# Mutating a nanobody against bacterial acyl carrier protein

The target was a bacterial acyl carrier protein, one of a family of small proteins that shuttle acyl chains between enzymes.

Target sequence: MSEAAVSTLIPDIKEILAQHGRFPVENLSGADDLYNAGLTSLATVAVMLALEDKFNVEFPDTMIGRRTFRSMESIAEAITQLAA

Starting nanobody: QVQLVESGGGLVQAGGSLRLSCAASGSDGPIDVMGWYRQAPGKQRELVAAIDTDGDTLYADSVKGRFTISRGNAKNTVYLQMNSLSVEDTAVYYCAAFLLGDDDDDDDDGPNKYWGQGTQVTVSS

Modelled complex:
């Protein structure tokens, strides 16, 4: 759950957001709010599924929400927790 | 909390059509995203189609052009029209609902994703 573990996931998460997020991600940082950048509710579902496949995790039903998907950092924190 | 009821599954010959229905109850308002998953024996569940409140849709590549998701006007109801069915479409189909709107509701012990019980679709050759 270290900051180093979170930062190592960011490139993979950014790639998934680029492929599935339906909004530009090129200039976003790990802390930028994804919904302000253009992430939609439908695209959140698409991104979640791609993350589950990539990292071989399953998001619990209680974790599926705007808090988890607010930023690349919050996504990375969730994935790190699920993979532990 | 939210309850999802699917209907419309059954046995159909290859090349045929089926229409699945799903109705959600127990939500205080519109559900942000509703959709359909399927799971064939020995396979992982996969998204088939999803639709948001604006009517934007998402389809799995394997069903594009054959399946159409739509949303009912008055209620949290979705439909999946499945045309040109093949044996590879045989699966249990699950309705799903995603409640994505309440970032600040930390007191909500209920899940943000809900599933139906599933309806069997069997396509014979």
């Amino acid at each position: 759950m270290s900051e180093a573990a979170v930062s190592t996931l960011i490139p993979d998460i950014k790639e998934i957001l680029a492929q599935h997020g339906r909004f530009p991600v090129e200039n976003l940082s790990g802390a930028d709010d994804l919904y302000n950048a253009g992430l939609t509710s439908l695209a959140t579902v698409a991104v979640m599924l791609a993350l589950e496949d990539k990292f071989n995790v399953e998001f619990p039903d209680t974790m599926i929400g705007r808090r988890t998907f607010r930023s690349m950092e919050s996504i990375a924190e969730a994935i790190t927790q699920l993979a532990a | 909390q939210v309850q999802l009821v699917e209907s419309g599954g059954g046995l159909v010959q290859a090349g045929g059509s089926l229409r699945l229905s799903c109705a959600a109850s127990g939500s205080d308002g519109p559900i942000d995203v509703m959709g359909w998953y399927r799971q064939a024996p020995g396979k992982q569940r996969e998204l088939v189609a999803a639709i948001d409140t604006d009517g934007d849709t998402l389809y799995a590549d394997s069903v594009k052009g054959r399946f159409t998701i739509s949303r009912g006007n008055a209620k949290n109801t979705v439909y999946l029209q499945m045309n040109s069915l093949s044996v590879e479409d045989t699966a249990v189909y699950y309705c799903a609902a995603f409640l994505l709107g309440d970032d600040d509701d930390d007191d909500d012990d209920g899940p943000n994703k809900y599933w139906g019980q599933g309806t069997q679709v069997t396509v014979s050759s």

The site combined a largely hydrophobic helical face (target S41 to L49), a loop (target F59 to G65) and the basic target residues R66 and R67, with target R22 in a separate loop. Numbering runs sequentially along each chain, not by an antibody scheme.

All structures and outcomes here were computed, not measured. Each candidate was made from the baseline, the best design up to that point, and compared with it.

## 1. T57→W and N112→Y

With T57→W and N112→Y in place, the binder was predicted to roughly match the baseline. In CDR2, W57 kept a hydrogen bond to target R22, plausibly because that bond used the binder's backbone. In CDR3, Y112 traded a side-chain hydrogen bond to the backbone of target I64 for packing against target T62 and G65. Neither mutation was kept.

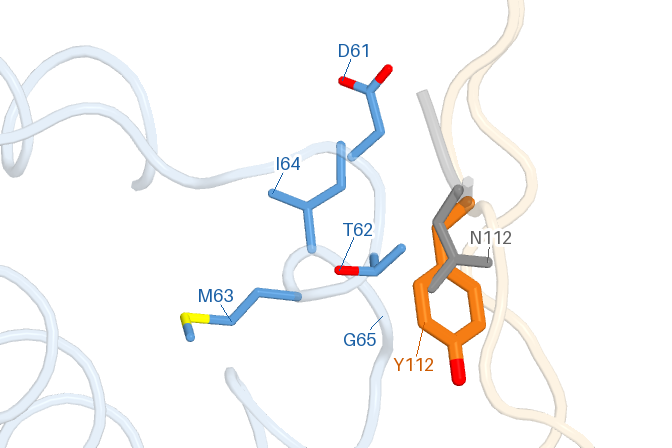
N112→Y beside target D61 to G65, with the old side chain gray, the new one orange and target residues blue. These views use one predicted model apiece and draw its polar contacts as dashes; the text follows the consensus of the predictions, so the two can differ.

## 2. I51→Y and D56→V

Note on I51→Y and D56→V: predicted binding went down. Position 51 in CDR2 only grazed target L42 with either side chain, while V56 packed against that leucine more closely than the aspartate had. The added hydrophobic contact did not explain the decline, and both mutations were dropped.

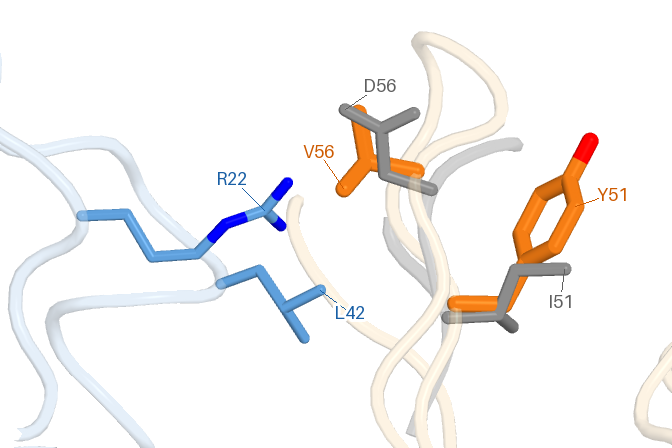
D56→V and I51→Y with target R22 and L42.

## 3. F98→N and P111→L

If F98→N and P111→L went ahead, the baseline was expected to remain the better binder. In CDR3, F98 had rested against target V45 and M48, and P111 against target D61. Neither replacement held a stable contact, and the binder shifted. A small polar asparagine probably suited the hydrophobic patch poorly, though its effect was not isolated. The baseline stood.

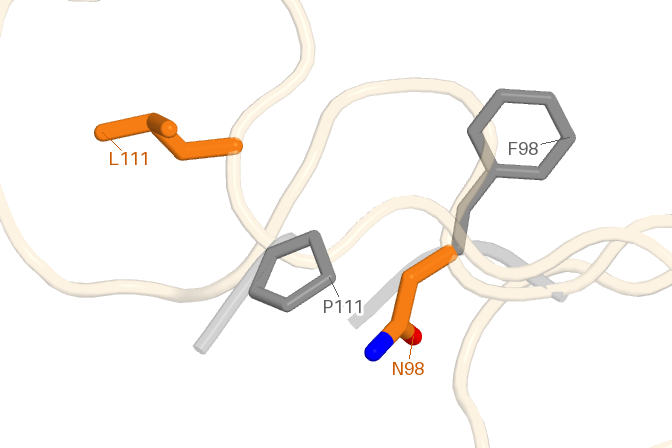
P111→L and F98→N, with the old binder laid onto the new pose.

## 4. I51→M, L58→F, D103→G and P111→R

Regarding I51→M, L58→F, D103→G and P111→R, the modelled binder held the target more loosely. M51 and F58 reproduced the old CDR2 contacts. R111 gained a salt bridge to target D61, but G103 gave up a salt bridge to target R70 and a hydrogen bond to target R67. The backbone bond between binder N112 and target D61 also vanished. These losses may have outweighed the gain, and the set was discarded.

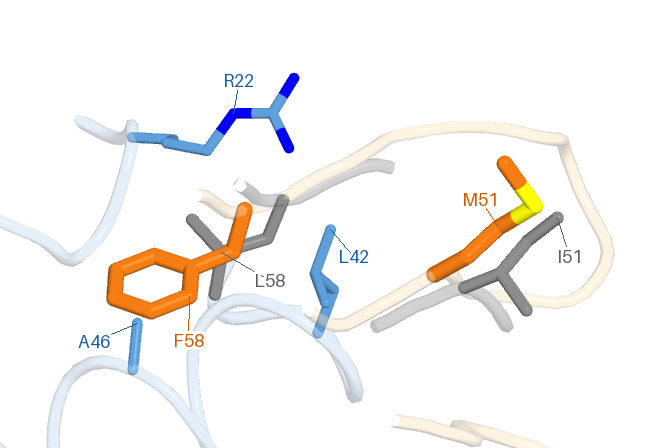
L58→F and I51→M with target R22, L42 and A46.

## 5. G101→Y, D102→V, D104→N and N112→L

With G101→Y, D102→V, D104→N and N112→L, predictions suggested that the binder might well bind more avidly. Y101, V102 and N104 only brushed target R66 or R67. L112 kept the backbone bond to target D61 and the packing against target I64, but lost the side-chain hydrogen bond. The contacts offered no clear reason for the improvement. All four mutations entered the baseline.

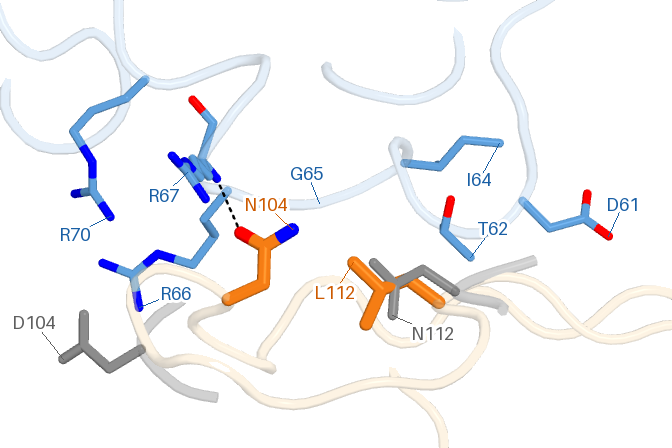
N112→L and D104→N with target D61, I64, R66 and R67 among the surrounding residues.

## 6. D52→P, F98→Y, V102→I and D105→G

With D52→P, F98→Y, V102→I and D105→G in place, the binder was predicted to underperform the baseline by a wide margin. It could not be placed reliably, so its new contacts were unknown. Previously D52 had lain against target L42, F98 against target V45 and I64, and D105 had paired with target R70. Proline may have distorted CDR2, or the lost charge may have mattered. Nothing was retained.

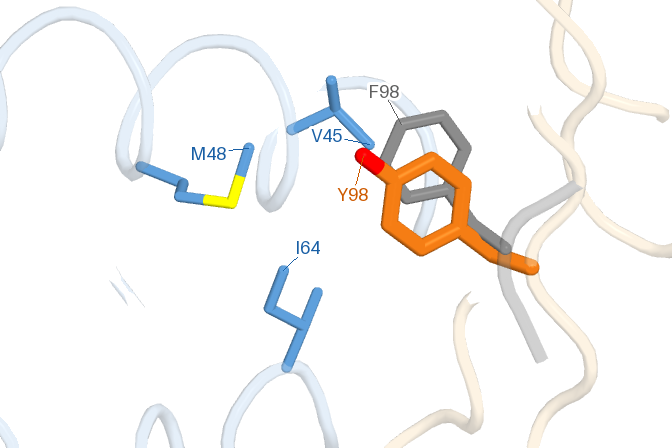
F98→Y laid onto the earlier design's pose, with target V45, M48 and I64.

## 7. D108→P and K113→R

Note on D108→P and K113→R: predicted binding went up. Position 108 had no lasting target contact before or after. R113 preserved the lysine's salt bridge and backbone bond to target D61 and its packing against target I64, and added a hydrogen bond to the backbone of target F59. Arginine's broader head offers more hydrogen-bond donors, which may have helped, although proline could also have stiffened CDR3. Both were carried forward.

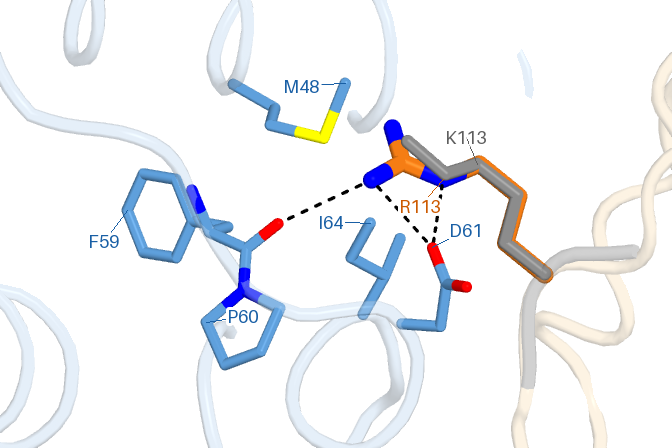
K113→R with target M48, F59, P60, D61 and I64.

## 8. P111→R and L112→D

If P111→R and L112→D went ahead, the baseline was expected to be outperformed. R111 added a salt bridge to target D61, where proline had only packed. D112 kept the backbone bond to that residue and formed hydrogen bonds to the backbone of target M63, I64 and G65. Unlike leucine, a carboxylate can accept bonds from backbone NH groups, which probably suited this loop. The pair joined the baseline, with neither tested alone.

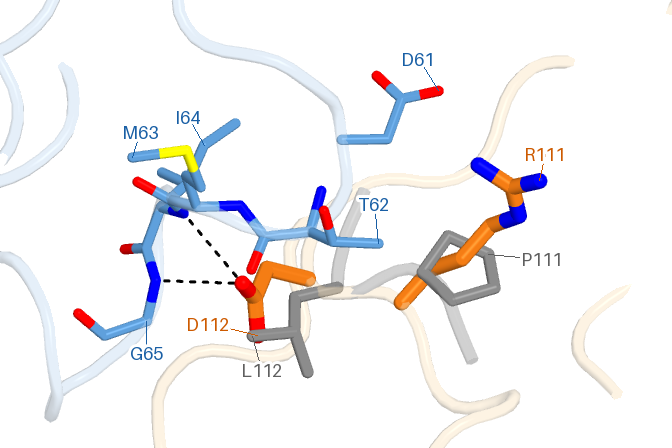
L112→D and P111→R with target D61 to G65.

## 9. D56→N and F98→Y

As for D56→N and F98→Y, the modelled binder bound much like the baseline. Position 56 still only skimmed target L42, and Y98 lay against target V45 and I64 as phenylalanine had. The extra hydroxyl seemed tolerated here, suggesting that tyrosine alone had not caused the drop in candidate 6. The baseline was unchanged.

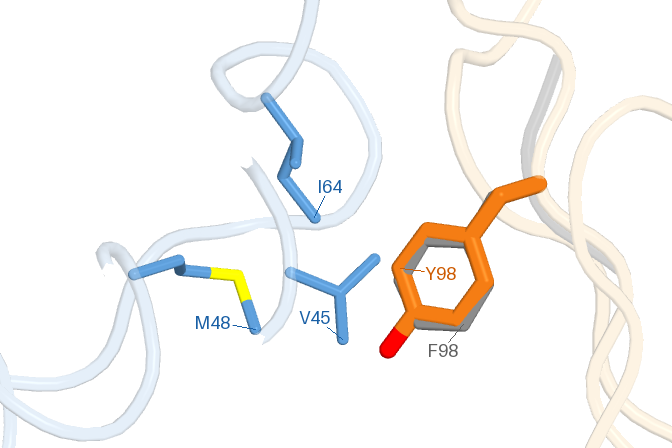
F98→Y with target V45, M48 and I64.

## 10. D32→Q, F98→G and Y101→T

With D32→Q, F98→G and Y101→T, the binder was expected to bind far less avidly. No dependable arrangement of the complex emerged. In the baseline, D32 in CDR1 had packed against target S41, while Y101 had hardly reached target R66. Glycine removed the ring covering target V45 and I64, a likely but unproven contributor. The mutations were dropped.

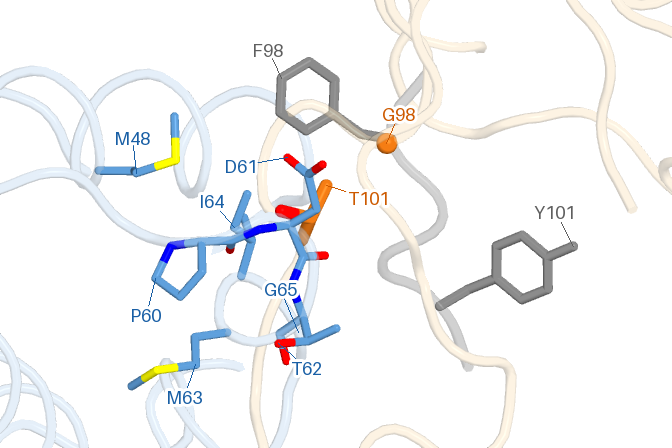
Y101→T and F98→G laid onto the earlier design's pose, with target M48 and P60 to G65.

## 11. D56→N, F98→W, L100→I and R113→I

With D56→N, F98→W, L100→I and R113→I in place, the binder was predicted to fall far short of the baseline. N56 stayed peripheral and W98 kept the aromatic contacts, but the binder moved, and I100 left target S41, T44 and I64 to pack against target Y35 and R66. I113 touched only target I64, losing the bonds to target F59 and D61. Either disruption could have been costly, and the set was rejected.

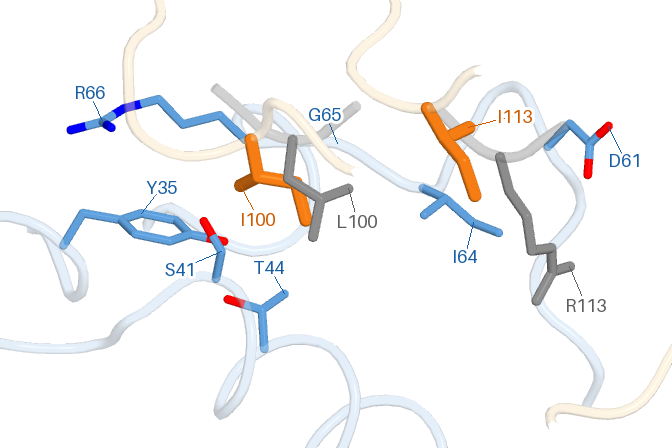
L100→I and R113→I with target Y35, S41, T44, D61 and I64 to R66.

## 12. D52→V, L58→I, L100→E and R111→K

Note on D52→V, L58→I, L100→E and R111→K: predicted binding fell steeply. The model gave no trustworthy placement. D52 and L58 had covered target L42 and A46, R111 had paired with target D61, and L100 had nestled among target S41, T44 and I64. Burying a glutamate there would probably be unfavorable, though the other changes could have contributed. None was kept.

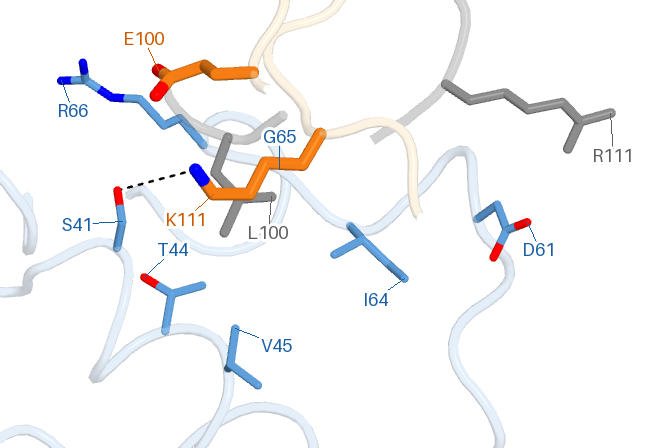
L100→E and R111→K with target S41, T44, V45, D61 and I64 to R66.

## 13. A50→L and F98→G

If A50→L and F98→G went ahead, the baseline was expected to be much the better binder. L50 in CDR2 packed against target L42 and V45, whereas alanine had scarcely reached the helix. G98 lost the ring's contacts, the binder shifted, and binder D112 lost its bonds to target D61 and M63. Extra bulk at 50 apparently did not substitute for the ring. The baseline stood.

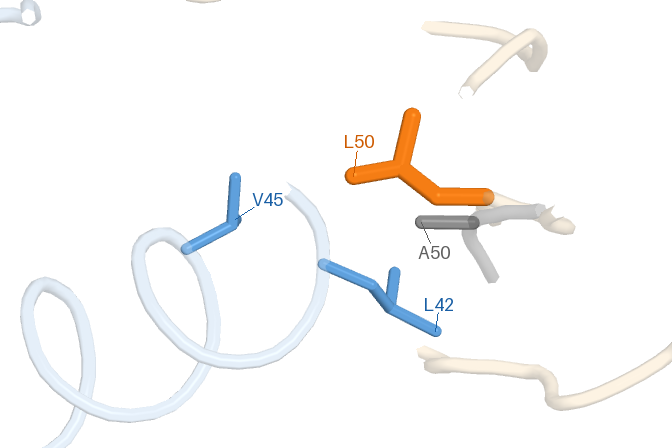
A50→L with target L42 and V45.

## 14. D52→K and L100→W

Regarding D52→K and L100→W, the modelled binder held the target far more loosely. K52 made only glancing contact with target L42, where aspartate had packed. W100 kept the leucine's packing partners and added target V45, but lost the backbone hydrogen bond to target R66. The salt bridge from binder D105 to target R67 also disappeared, so the larger ring may have displaced part of CDR3. Both mutations were discarded.

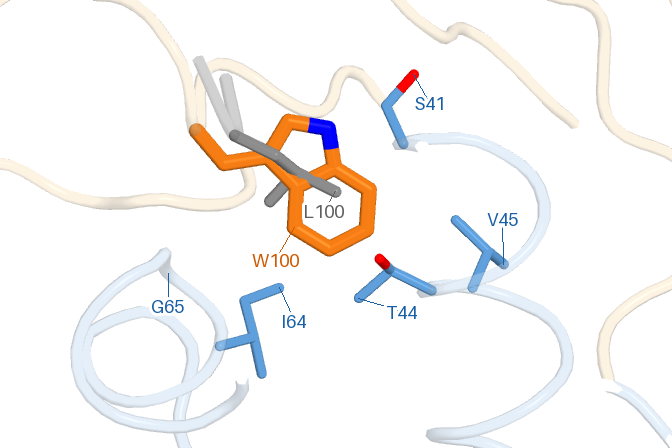
L100→W with target S41, T44, V45, I64 and G65.

## 15. N104→H, D105→E and D112→N

With N104→H, D105→E and D112→N, predictions indicated that the binder might well bind more avidly. H104 packed against target T62, giving that position a stable contact. The longer E105 kept the salt bridge to target R67 and also lay against it, and binder D103 paired with the same arginine. N112 lost contact with target T62 and M63 but stayed bonded to target D61, I64 and G65. The gains plausibly outweighed those losses, and all three mutations were adopted.

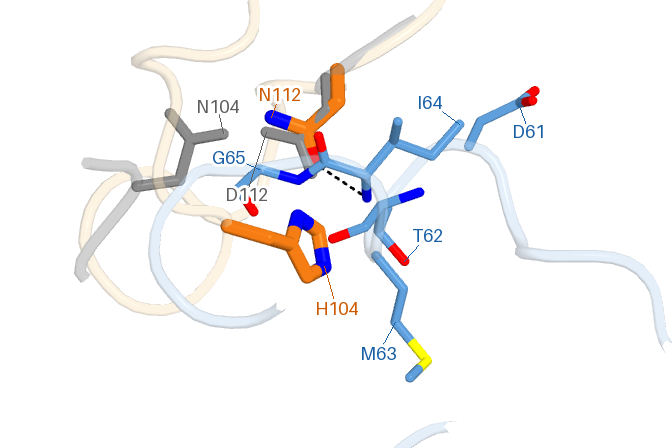
D112→N and N104→H with target D61 to G65.

## 16. E105→D and R113→N

With E105→D and R113→N in place, the binder was predicted to underperform the baseline severely. D105 lost its hold on target R67. N113 bonded to the backbone of target D61 and I64 but lacked arginine's salt bridge, packing and bond to target F59. Earlier baselines had accommodated D105, which pointed toward position 113 without isolating it. Neither mutation was retained.

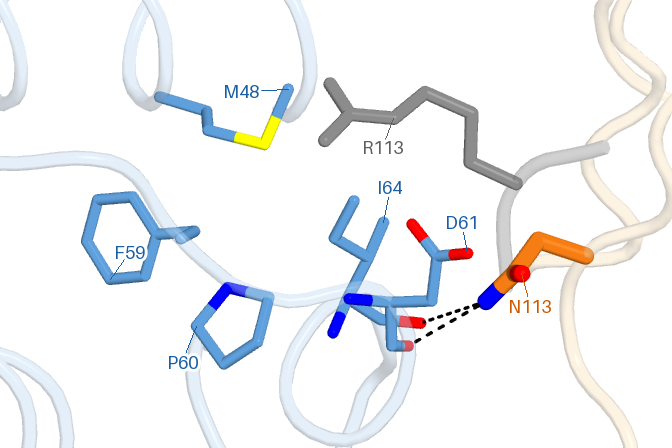
R113→N with target M48, F59, P60, D61 and I64.

## 17. V102→A, R111→S and N112→S

Note on V102→A, R111→S and N112→S: predicted binding went down. Position 102 remained marginal, S111 no longer packed against target D61, and S112 lost the hydrogen bond to target G65. Binder L100 also lost its backbone bond to target R66, and binder H104 left target T62. The shorter side chains probably fitted the loop less closely, and the baseline was kept.

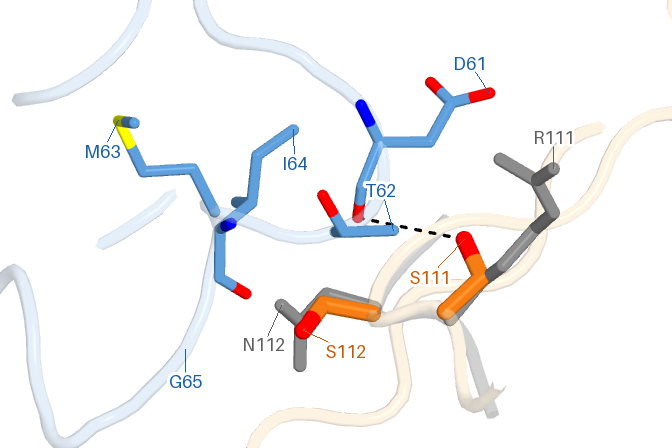
N112→S and R111→S with target D61 to G65.

## The final design and what the target favored

Candidate 15 was the best overall and was predicted to bind far better than the starting nanobody. It carried G101→Y, D102→V, D104→H, D105→E, D108→P, P111→R and K113→R, all in CDR3, while position 112 had returned to asparagine.

Final sequence: QVQLVESGGGLVQAGGSLRLSCAASGSDGPIDVMGWYRQAPGKQRELVAAIDTDGDTLYADSVKGRFTISRGNAKNTVYLQMNSLSVEDTAVYYCAAFLLYVDHEDDPDGRNRYWGQGTQVTVSS

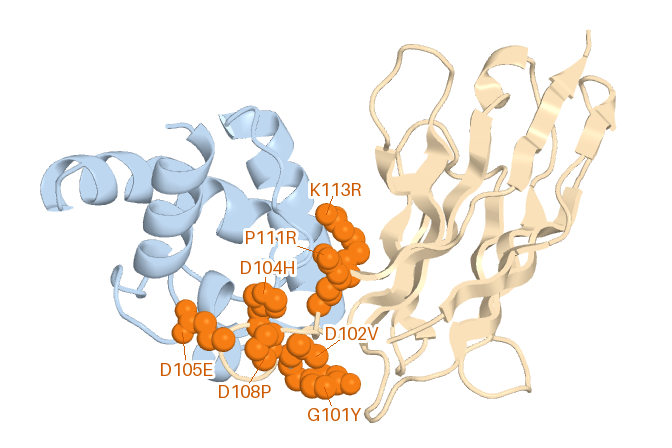
The final complex, with the target pale blue, the binder pale orange and side chains that differ from the start as orange spheres.

On the target's helical face, the predictions favored well-fitted hydrophobic cover from binder V33, L47, L58, F98 and L100, with D32 and D52 beside target S41 and L42. Position 98 accommodated phenylalanine or tyrosine, and position 100 did best as leucine.

Along the target loop, they favored backbone pairing of binder 112 and 113 with target D61, and arginines at 111 and 113 near that acid. Position 112 tolerated varied side chains, but the best designs used asparagine or aspartate to bond to the target backbone. Binder H104 covered target T62, while the acidic D103 and E105 complemented target R67.

The predictions argued against removing the ring at binder 98, replacing L100 or D52, or making 113 neutral, and extra packing alone did not ensure improvement. Because every candidate combined mutations, these preferences remained inferences about individual positions.